The target is a predicted Fe-Mo cluster-binding protein of the NifX family from Sharpea, possibly a single domain of it, and the binder is a nanobody. The site comprises two helical stretches and the loops leading into them.

Target sequence: MKIAVPFENENVYSDFGSAKQFKVYNIEDQSIKSTQILDTKGIKFGALAVLLNEHDVKLVLLDEVSKGSASALKTNGIQYEEHVTGNCDSCVKEYLSREE

Starting nanobody: QVQLQESGGGLVQAGGSLRLSCTYSGQTSSILLIGWFRQAPGKERETVATILMREGFTQYADAVKGRFTISRDNAKDTVYLEMNSLKPEDTAVYYCASFVYVGRGKFEINWGQGTQVTVSS

A model of the two together, with the target as the first chain:
């Protein structure tokens, strides 16, 4: 499965809808197998849910998200957790340790 | 498939107003959202405003909040961008784009041809 995090300088970017990059984590057997940086190319708000769907993202760990963007994520079959802050890699590792 | 046609661009003085139209046709029931985007010379394309077609949620870039309004007219299959209090920095080619579900969890982005907006000081 793939997990994405709004990304800036190793940290979770606070506003999902305005993120310029996402760090995408490919997860197998409860471990990070690979990562990539996804440039949003000026796409914002609910349209980001479509971009993430194109990259097969199933979960976003994010800090803040608008009602419109959250609705778009849901429509695209993407789950999310709110109020996630700090180092992106650490956040994903912590998530994986909780879901075992 | 979805086709888009923009219109309503032009030359306007700072402080003036324009209304852009984006008429969509084809398999329109699968449109998740329509957005207005703009690209000034030498700059990256940026999102101006979006509208979720079913729920009606709108979002705006900070630079245009309070000045621009995105809306839709279902009877005319058209999304509008009403631009008020225009500034020279709003000068750009404006594009509409549709984000369309095409099955199997995949979406398609369809771009219009663009319409020029020029704001003189």
């Amino acid at each position: 499965m793939k997990i994405a995090v709004p990304f800036e300088n190793e940290n979770v970017y606070s506003d999902f809808g305005s993120a310029k990059q996402f760090k995408v984590y490919n997860i197998e057997d409860q471990s990070i197998k690979s990562t990539q940086i996804l440039d949003t190319k000026g796409i914002k708000f609910g349209a980001l849910a479509v971009l993430l769907n194109e990259h097969d993202v199933k979960l976003v760990l994010l800090d803040e998200v608008s009602k419109g963007s959250a609705s778009a994520l849901k429509t695209n079959g993407i789950q999310y957790e709110e109020h996630v802050t700090g180092n992106c890699d650490s956040c994903v590792k912590e998530y994986l340790s909780r879901e075992e | 498939q979805v086709q888009l046609q923009e219109s309503g661009g032009g030359l306007v003085q700072a402080g003036g107003s324009l209304r852009l139209s984006c008429t969509y046709s084809g398999q329109t029931s699968s449109i998740l959202l329509i957005g207005w985007f703009r690209q000034a010379p030498g700059k990256e394309r940026e999102t101006v405003a979006t509208i979720l077609m079913r729920e009606g949620f709108t979002q705006y870039a900070d630079a245009v909040k309070g000045r621009f309004t995105i809306s839709r007219d279902n009877a005319k299959d058209t999304v509008y961008l009403e631009m008020n209090s225009l500034k020279p920095e709003d000068t750009a080619v404006y594009y509409c784009a549709s984000f369309v579900y095409v099955g199997r969890g995949k979406f398609e982005i369809n771009w219009g041809q663009g319409t020029q907006v020029t704001v003189s000081s």

Numbering is sequential along each chain. All structures and outcomes here come from prediction, with no binding measured. Each round alters the nanobody and is compared with the working design, the best so far.

## Round 1: positions 32 and 99

What does L32N/F99Y do, across CDR1 and CDR3?

Result: The variant ranks far lower and is dropped. Originally Leu32 rests on target Thr75, and Phe99 on target Ala47 and Val50; now the complex cannot be modelled reliably. Both substitutions add polarity, which may suit these surfaces poorly, but their effects cannot be separated.

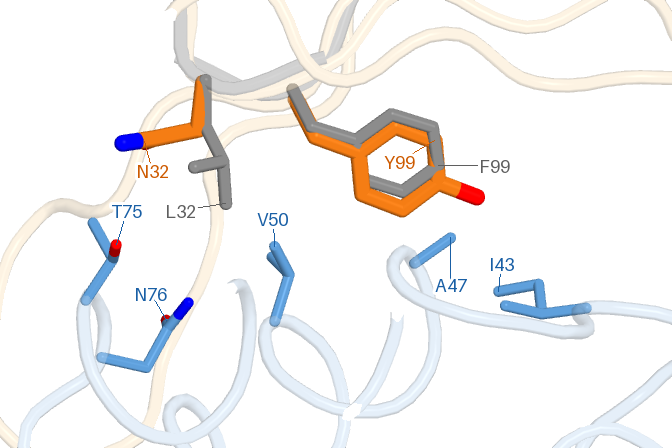
L32N/F99Y laid onto the earlier pose near target Ala47, Val50 and Thr75, with old side chains gray, new ones orange and target residues blue. Here and below, any dashes link polar atoms that lie close in one sampled model; only those that persist from model to model count as bonds in the text.

## Round 2: position 33

How does L33F, in CDR1, fare?

Result: It is predicted to bind much worse, so Leu33 stays. Leucine lies against target Gly46 and Ala47, whereas phenylalanine yields no dependable pose. A rigid ring may not fit so close to the helix backbone.

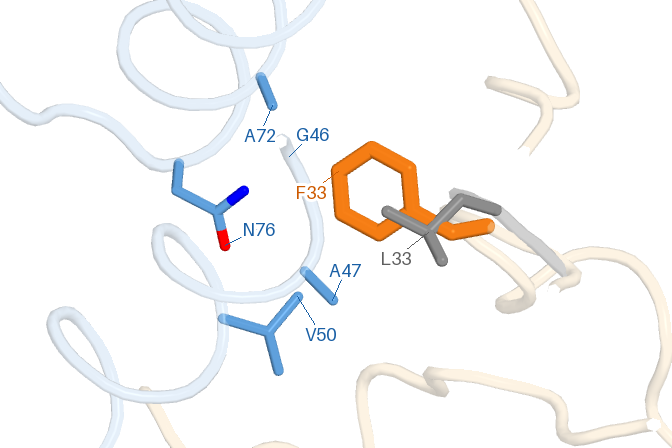
L33F beside target Gly46, Ala47 and Val50.

## Round 3: position 33

What happens with L33Y?

Result: This is a far poorer predicted binder and is discarded. Leucine's fit against target Gly46 and Ala47 again gives way to an uncertain pose. With or without a hydroxyl, a ring seems too bulky here.

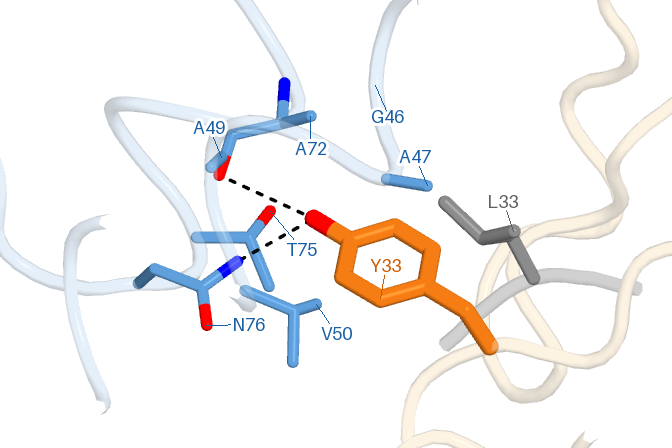
L33Y beside target Gly46, Ala47 and Val50.

## Round 4: position 99

What is the effect of F99R in CDR3?

Result: It underperforms badly in silico, and Phe99 is retained. Phenylalanine covers target Ala47 and Val50, while the arginine variant has no trustworthy placement. That nonpolar patch probably offers little to compensate for burying a charge.

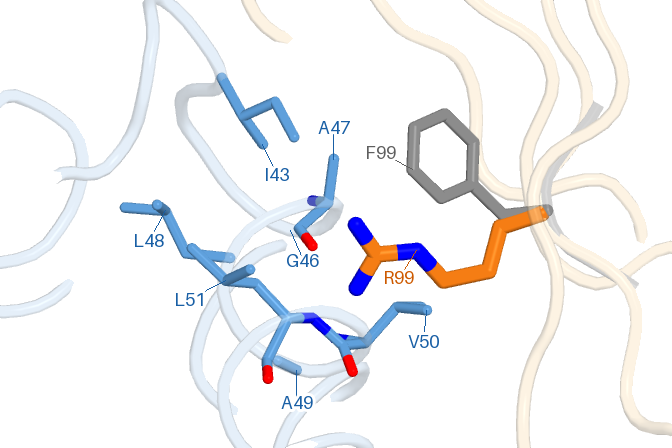
F99R laid onto the earlier pose, near target Ile43, Ala47 and Val50.

## Round 5: position 32

How does L32F compare?

Result: It ranks higher and becomes the working design. Leucine reached only target Thr75, but phenylalanine also meets Val50 and Ala72. The larger ring appears to bridge the helices, burying nonpolar surface on both.

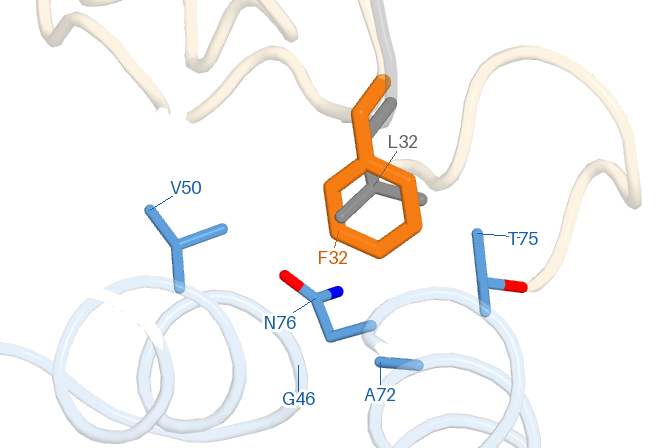
L32F among target Val50, Ala72 and Thr75.

## Round 6: positions 32 and 107

What follows from F32H/F107R?

Result: The pair is predicted to weaken binding greatly and is set aside. Phe32 was touching target Val50, Ala72 and Thr75, and CDR3's Phe107 was touching Val50, Asn53 and Asn76. The variant's pose is unreliable. Losing hydrophobic cover over Val50 is a plausible cause, through either substitution or both.

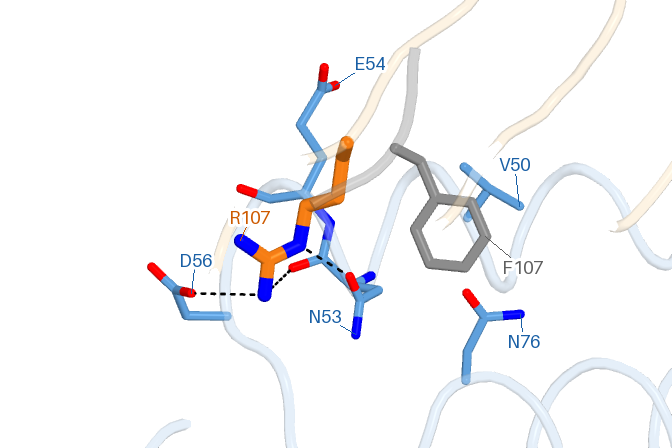
F107R near target Val50, Asn53 and Asn76.

## Round 7: positions 33 and 57

How does L33V/F57H, in CDR1 and CDR2, perform?

Result: It ranks lower and is not kept. Shorter Val33 leaves target Gly46 and only grazes Ala47. His57 holds target Gly68 but gives up phenylalanine's contacts with Lys67 and Ser71. Packing thins at both positions, so either could be responsible.

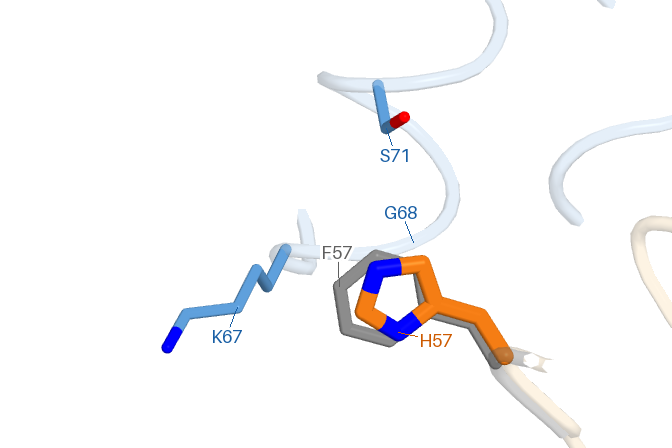
F57H beside target Lys67, Gly68 and Ser71.

## Round 8: positions 33 and 55

What does L33Q/E55Y do?

Result: Predicted binding is much worse, and both substitutions are dropped. Leu33 lay against target Gly46 and Ala47, and CDR2's Glu55 hydrogen-bonded to target Ser71; no convincing complex emerges without them. Burying a polar amide or disrupting that bond could each be costly.

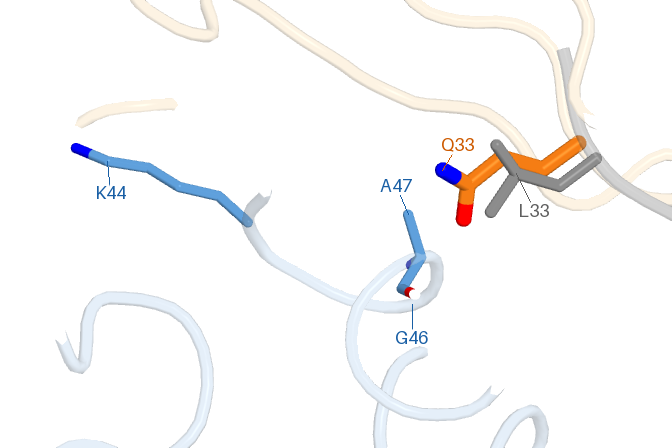
L33Q near target Lys44, Gly46 and Ala47.

## Round 9: position 100

What comes of V100L in CDR3?

Result: It outperforms the working design in silico and replaces it. Neither valine nor leucine touches the target consistently, though nanobody Phe107 gains contact with target Thr75. Leucine may act by adjusting the loop's shape, but the contacts do not settle this.

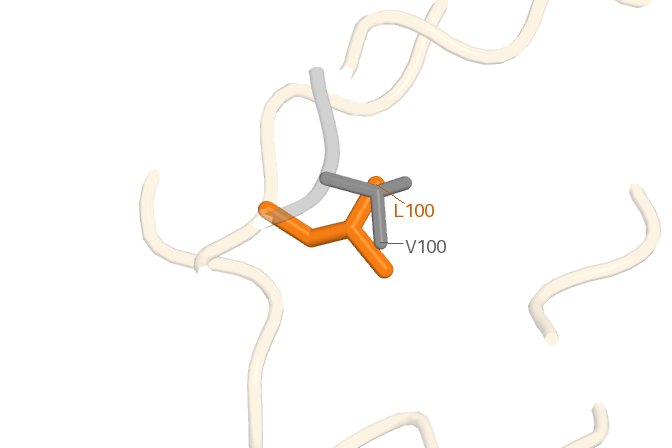
V100L, with no target residue close enough to be drawn.

## Round 10: position 32

How does F32Q fare?

Result: It is a poorer predicted binder, so Phe32 remains. Glutamine keeps target Thr75 and hydrogen-bonds to Asn76, but loses Val50 and Ala72. Nanobody Phe107 also leaves Thr75, and Ile109 leaves Val50. The new bond apparently cannot repay the lost hydrophobic packing.

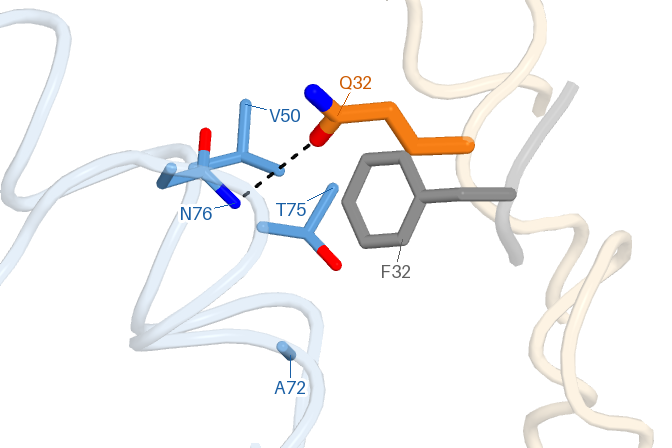
F32Q among target Val50, Ala72, Thr75 and Asn76.

## Round 11: positions 57 and 102

What is the outcome of F57L/V102P?

Result: The pair is predicted to strengthen binding and is carried forward. Leu57 preserves phenylalanine's contacts with target Lys67 and Gly68. Pro102 meets target Asn76, where valine had no lasting contact.

The rest of CDR3 shifts too: Tyr101 reaches target Thr75, Phe107 trades Thr75 and Asn76 for Glu54, and Gly105 loses its backbone hydrogen bond to Asn53. Proline may restrain the loop favorably, but neither substitution is tested alone.

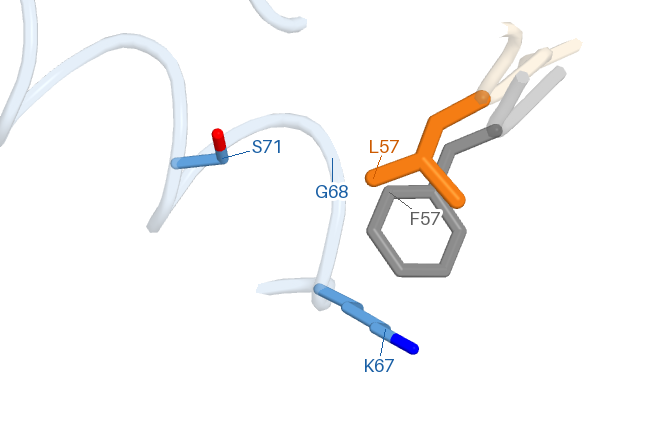
F57L beside target Lys67, Gly68 and Ser71.

## Round 12: position 59

What does Q59K do in CDR2?

Result: It ranks far lower, and Gln59 stays. Lysine still touches target Phe45 but loses the hydrogen bonds to Ser66 and Ser69, while nanobody Leu57 parts from Lys67 and Gly68. Glutamine's amide both donates and accepts hydrogen bonds, which probably suits the serines better than a charged donor.

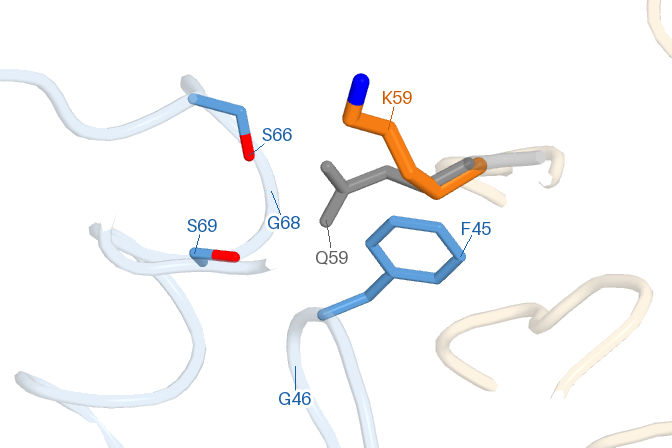
Q59K near target Phe45, Ser66 and Ser69.

## Round 13: position 101

How does Y101W, in CDR3, compare?

Result: It underperforms in silico and is left out. Both rings lie against target Thr75, so the extra bulk finds no new partner. The contacts do not explain the decline.

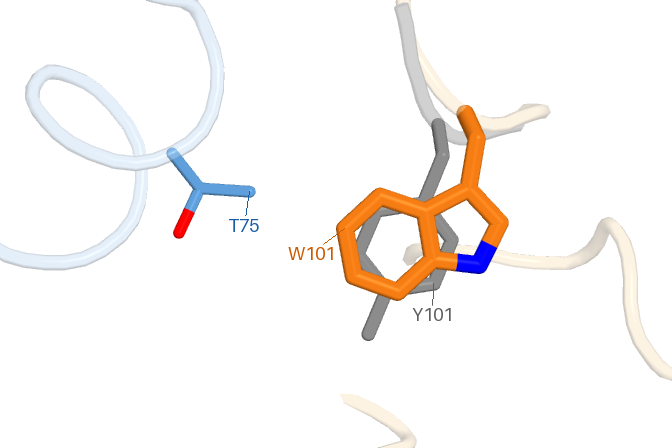
Y101W beside target Thr75.

## Round 14: position 33

What is the effect of L33I?

Result: This is a better predicted binder and becomes the working design. Isoleucine keeps target Gly46 but lets go of Ala47, and nanobody Phe99 gains target Ile43. Moving the branch while keeping leucine's size may let neighboring side chains settle better.

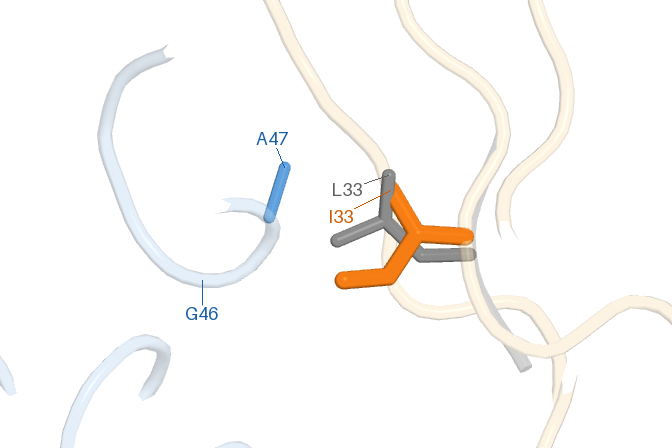
L33I beside target Gly46 and Ala47.

## Round 15: position 52

What happens with L52M in CDR2?

Result: It ranks about level, and Leu52 is kept. Both side chains touch target Gly68, suggesting that either hydrophobic shape fits. Nanobody Glu55 loses its hydrogen bond to target Ser71, Gln59 its bond to the Ser69 backbone, and Phe107 its contact with Glu54, without evident net cost.

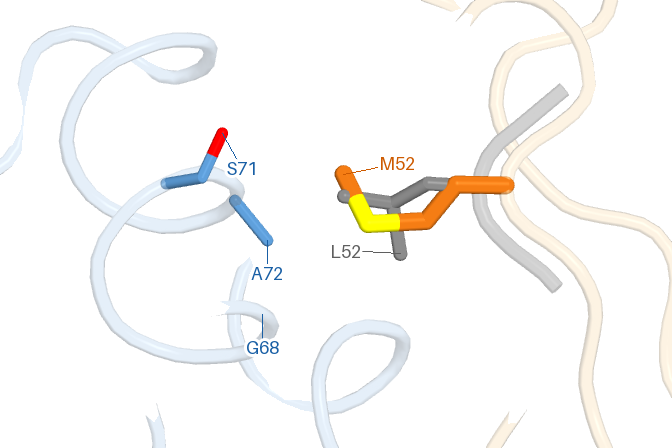
L52M near target Gly68, Ser71 and Ala72.

## Round 16: position 108

How does E108P, in CDR3, perform?

Result: Predicted binding is essentially unchanged, so Glu108 stays. Unlike glutamate, proline makes steady contact with target Glu54, and nanobody Ile109 gains Val50 and Leu51. In CDR2, Glu55 and Gln59 lose hydrogen bonds to target Ser71 and Ser66 respectively, and Leu57 leaves Gly68. Gains and losses may cancel.

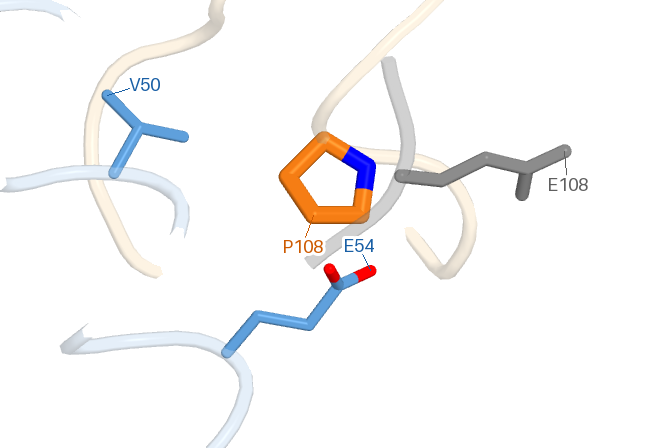
E108P near target Val50 and Glu54, with the old binder laid onto the new pose.

## The final design

The best design comes from round 14 and carries L32F/L33I/F57L/V100L/V102P. It ranks far higher than the start, and its interface is predicted with confidence.

Final nanobody: QVQLQESGGGLVQAGGSLRLSCTYSGQTSSIFIIGWFRQAPGKERETVATILMREGLTQYADAVKGRFTISRDNAKDTVYLEMNSLKPEDTAVYYCASFLYPGRGKFEINWGQGTQVTVSS

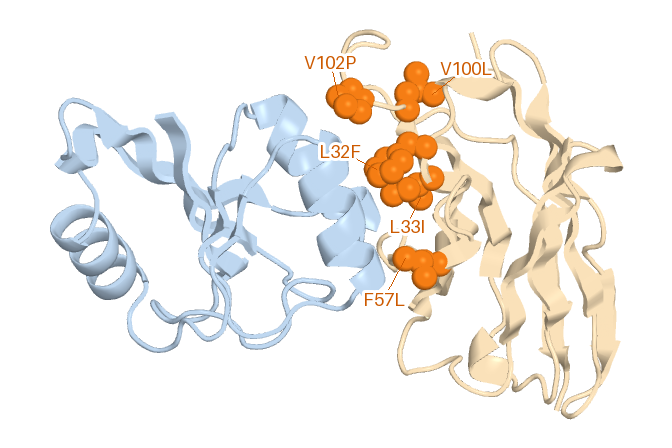
The whole final complex, with the target pale blue, the binder pale orange and side chains that differ from the start as orange spheres.

## What the target wants

The predictions favor hydrophobic cover around target Val50. Nanobody Phe32 spans Val50, Ala72 and Thr75, Phe99 covers Ile43, Ala47 and Val50, and Phe107 meets Val50, Leu51 and Glu54. Position 33, against target Gly46, does best with a medium aliphatic chain, preferably isoleucine.

Polar contacts lie alongside. Nanobody Gln59 bonds to target Ser66 and Ser69, and Glu55 to Ser71, though the latter bond seems dispensable. Framework Thr47, never varied, hydrogen-bonds to the target backbone at Gly42 and Lys44. Leucines at nanobody positions 52 and 57 cover target Gly68, with methionine tolerated at 52. In CDR3, the favored combination is Leu100 away from the interface, Tyr101 against target Thr75 and Pro102 against Asn76, although proline's own contribution is unresolved.

In the nanobody, the predictions argue against aromatic rings at 33, glutamine at 32, arginine at 99, lysine at 59 and tryptophan at 101. Polar replacements at 33, 57 and 107 also look unfavorable, but appear only in paired substitutions.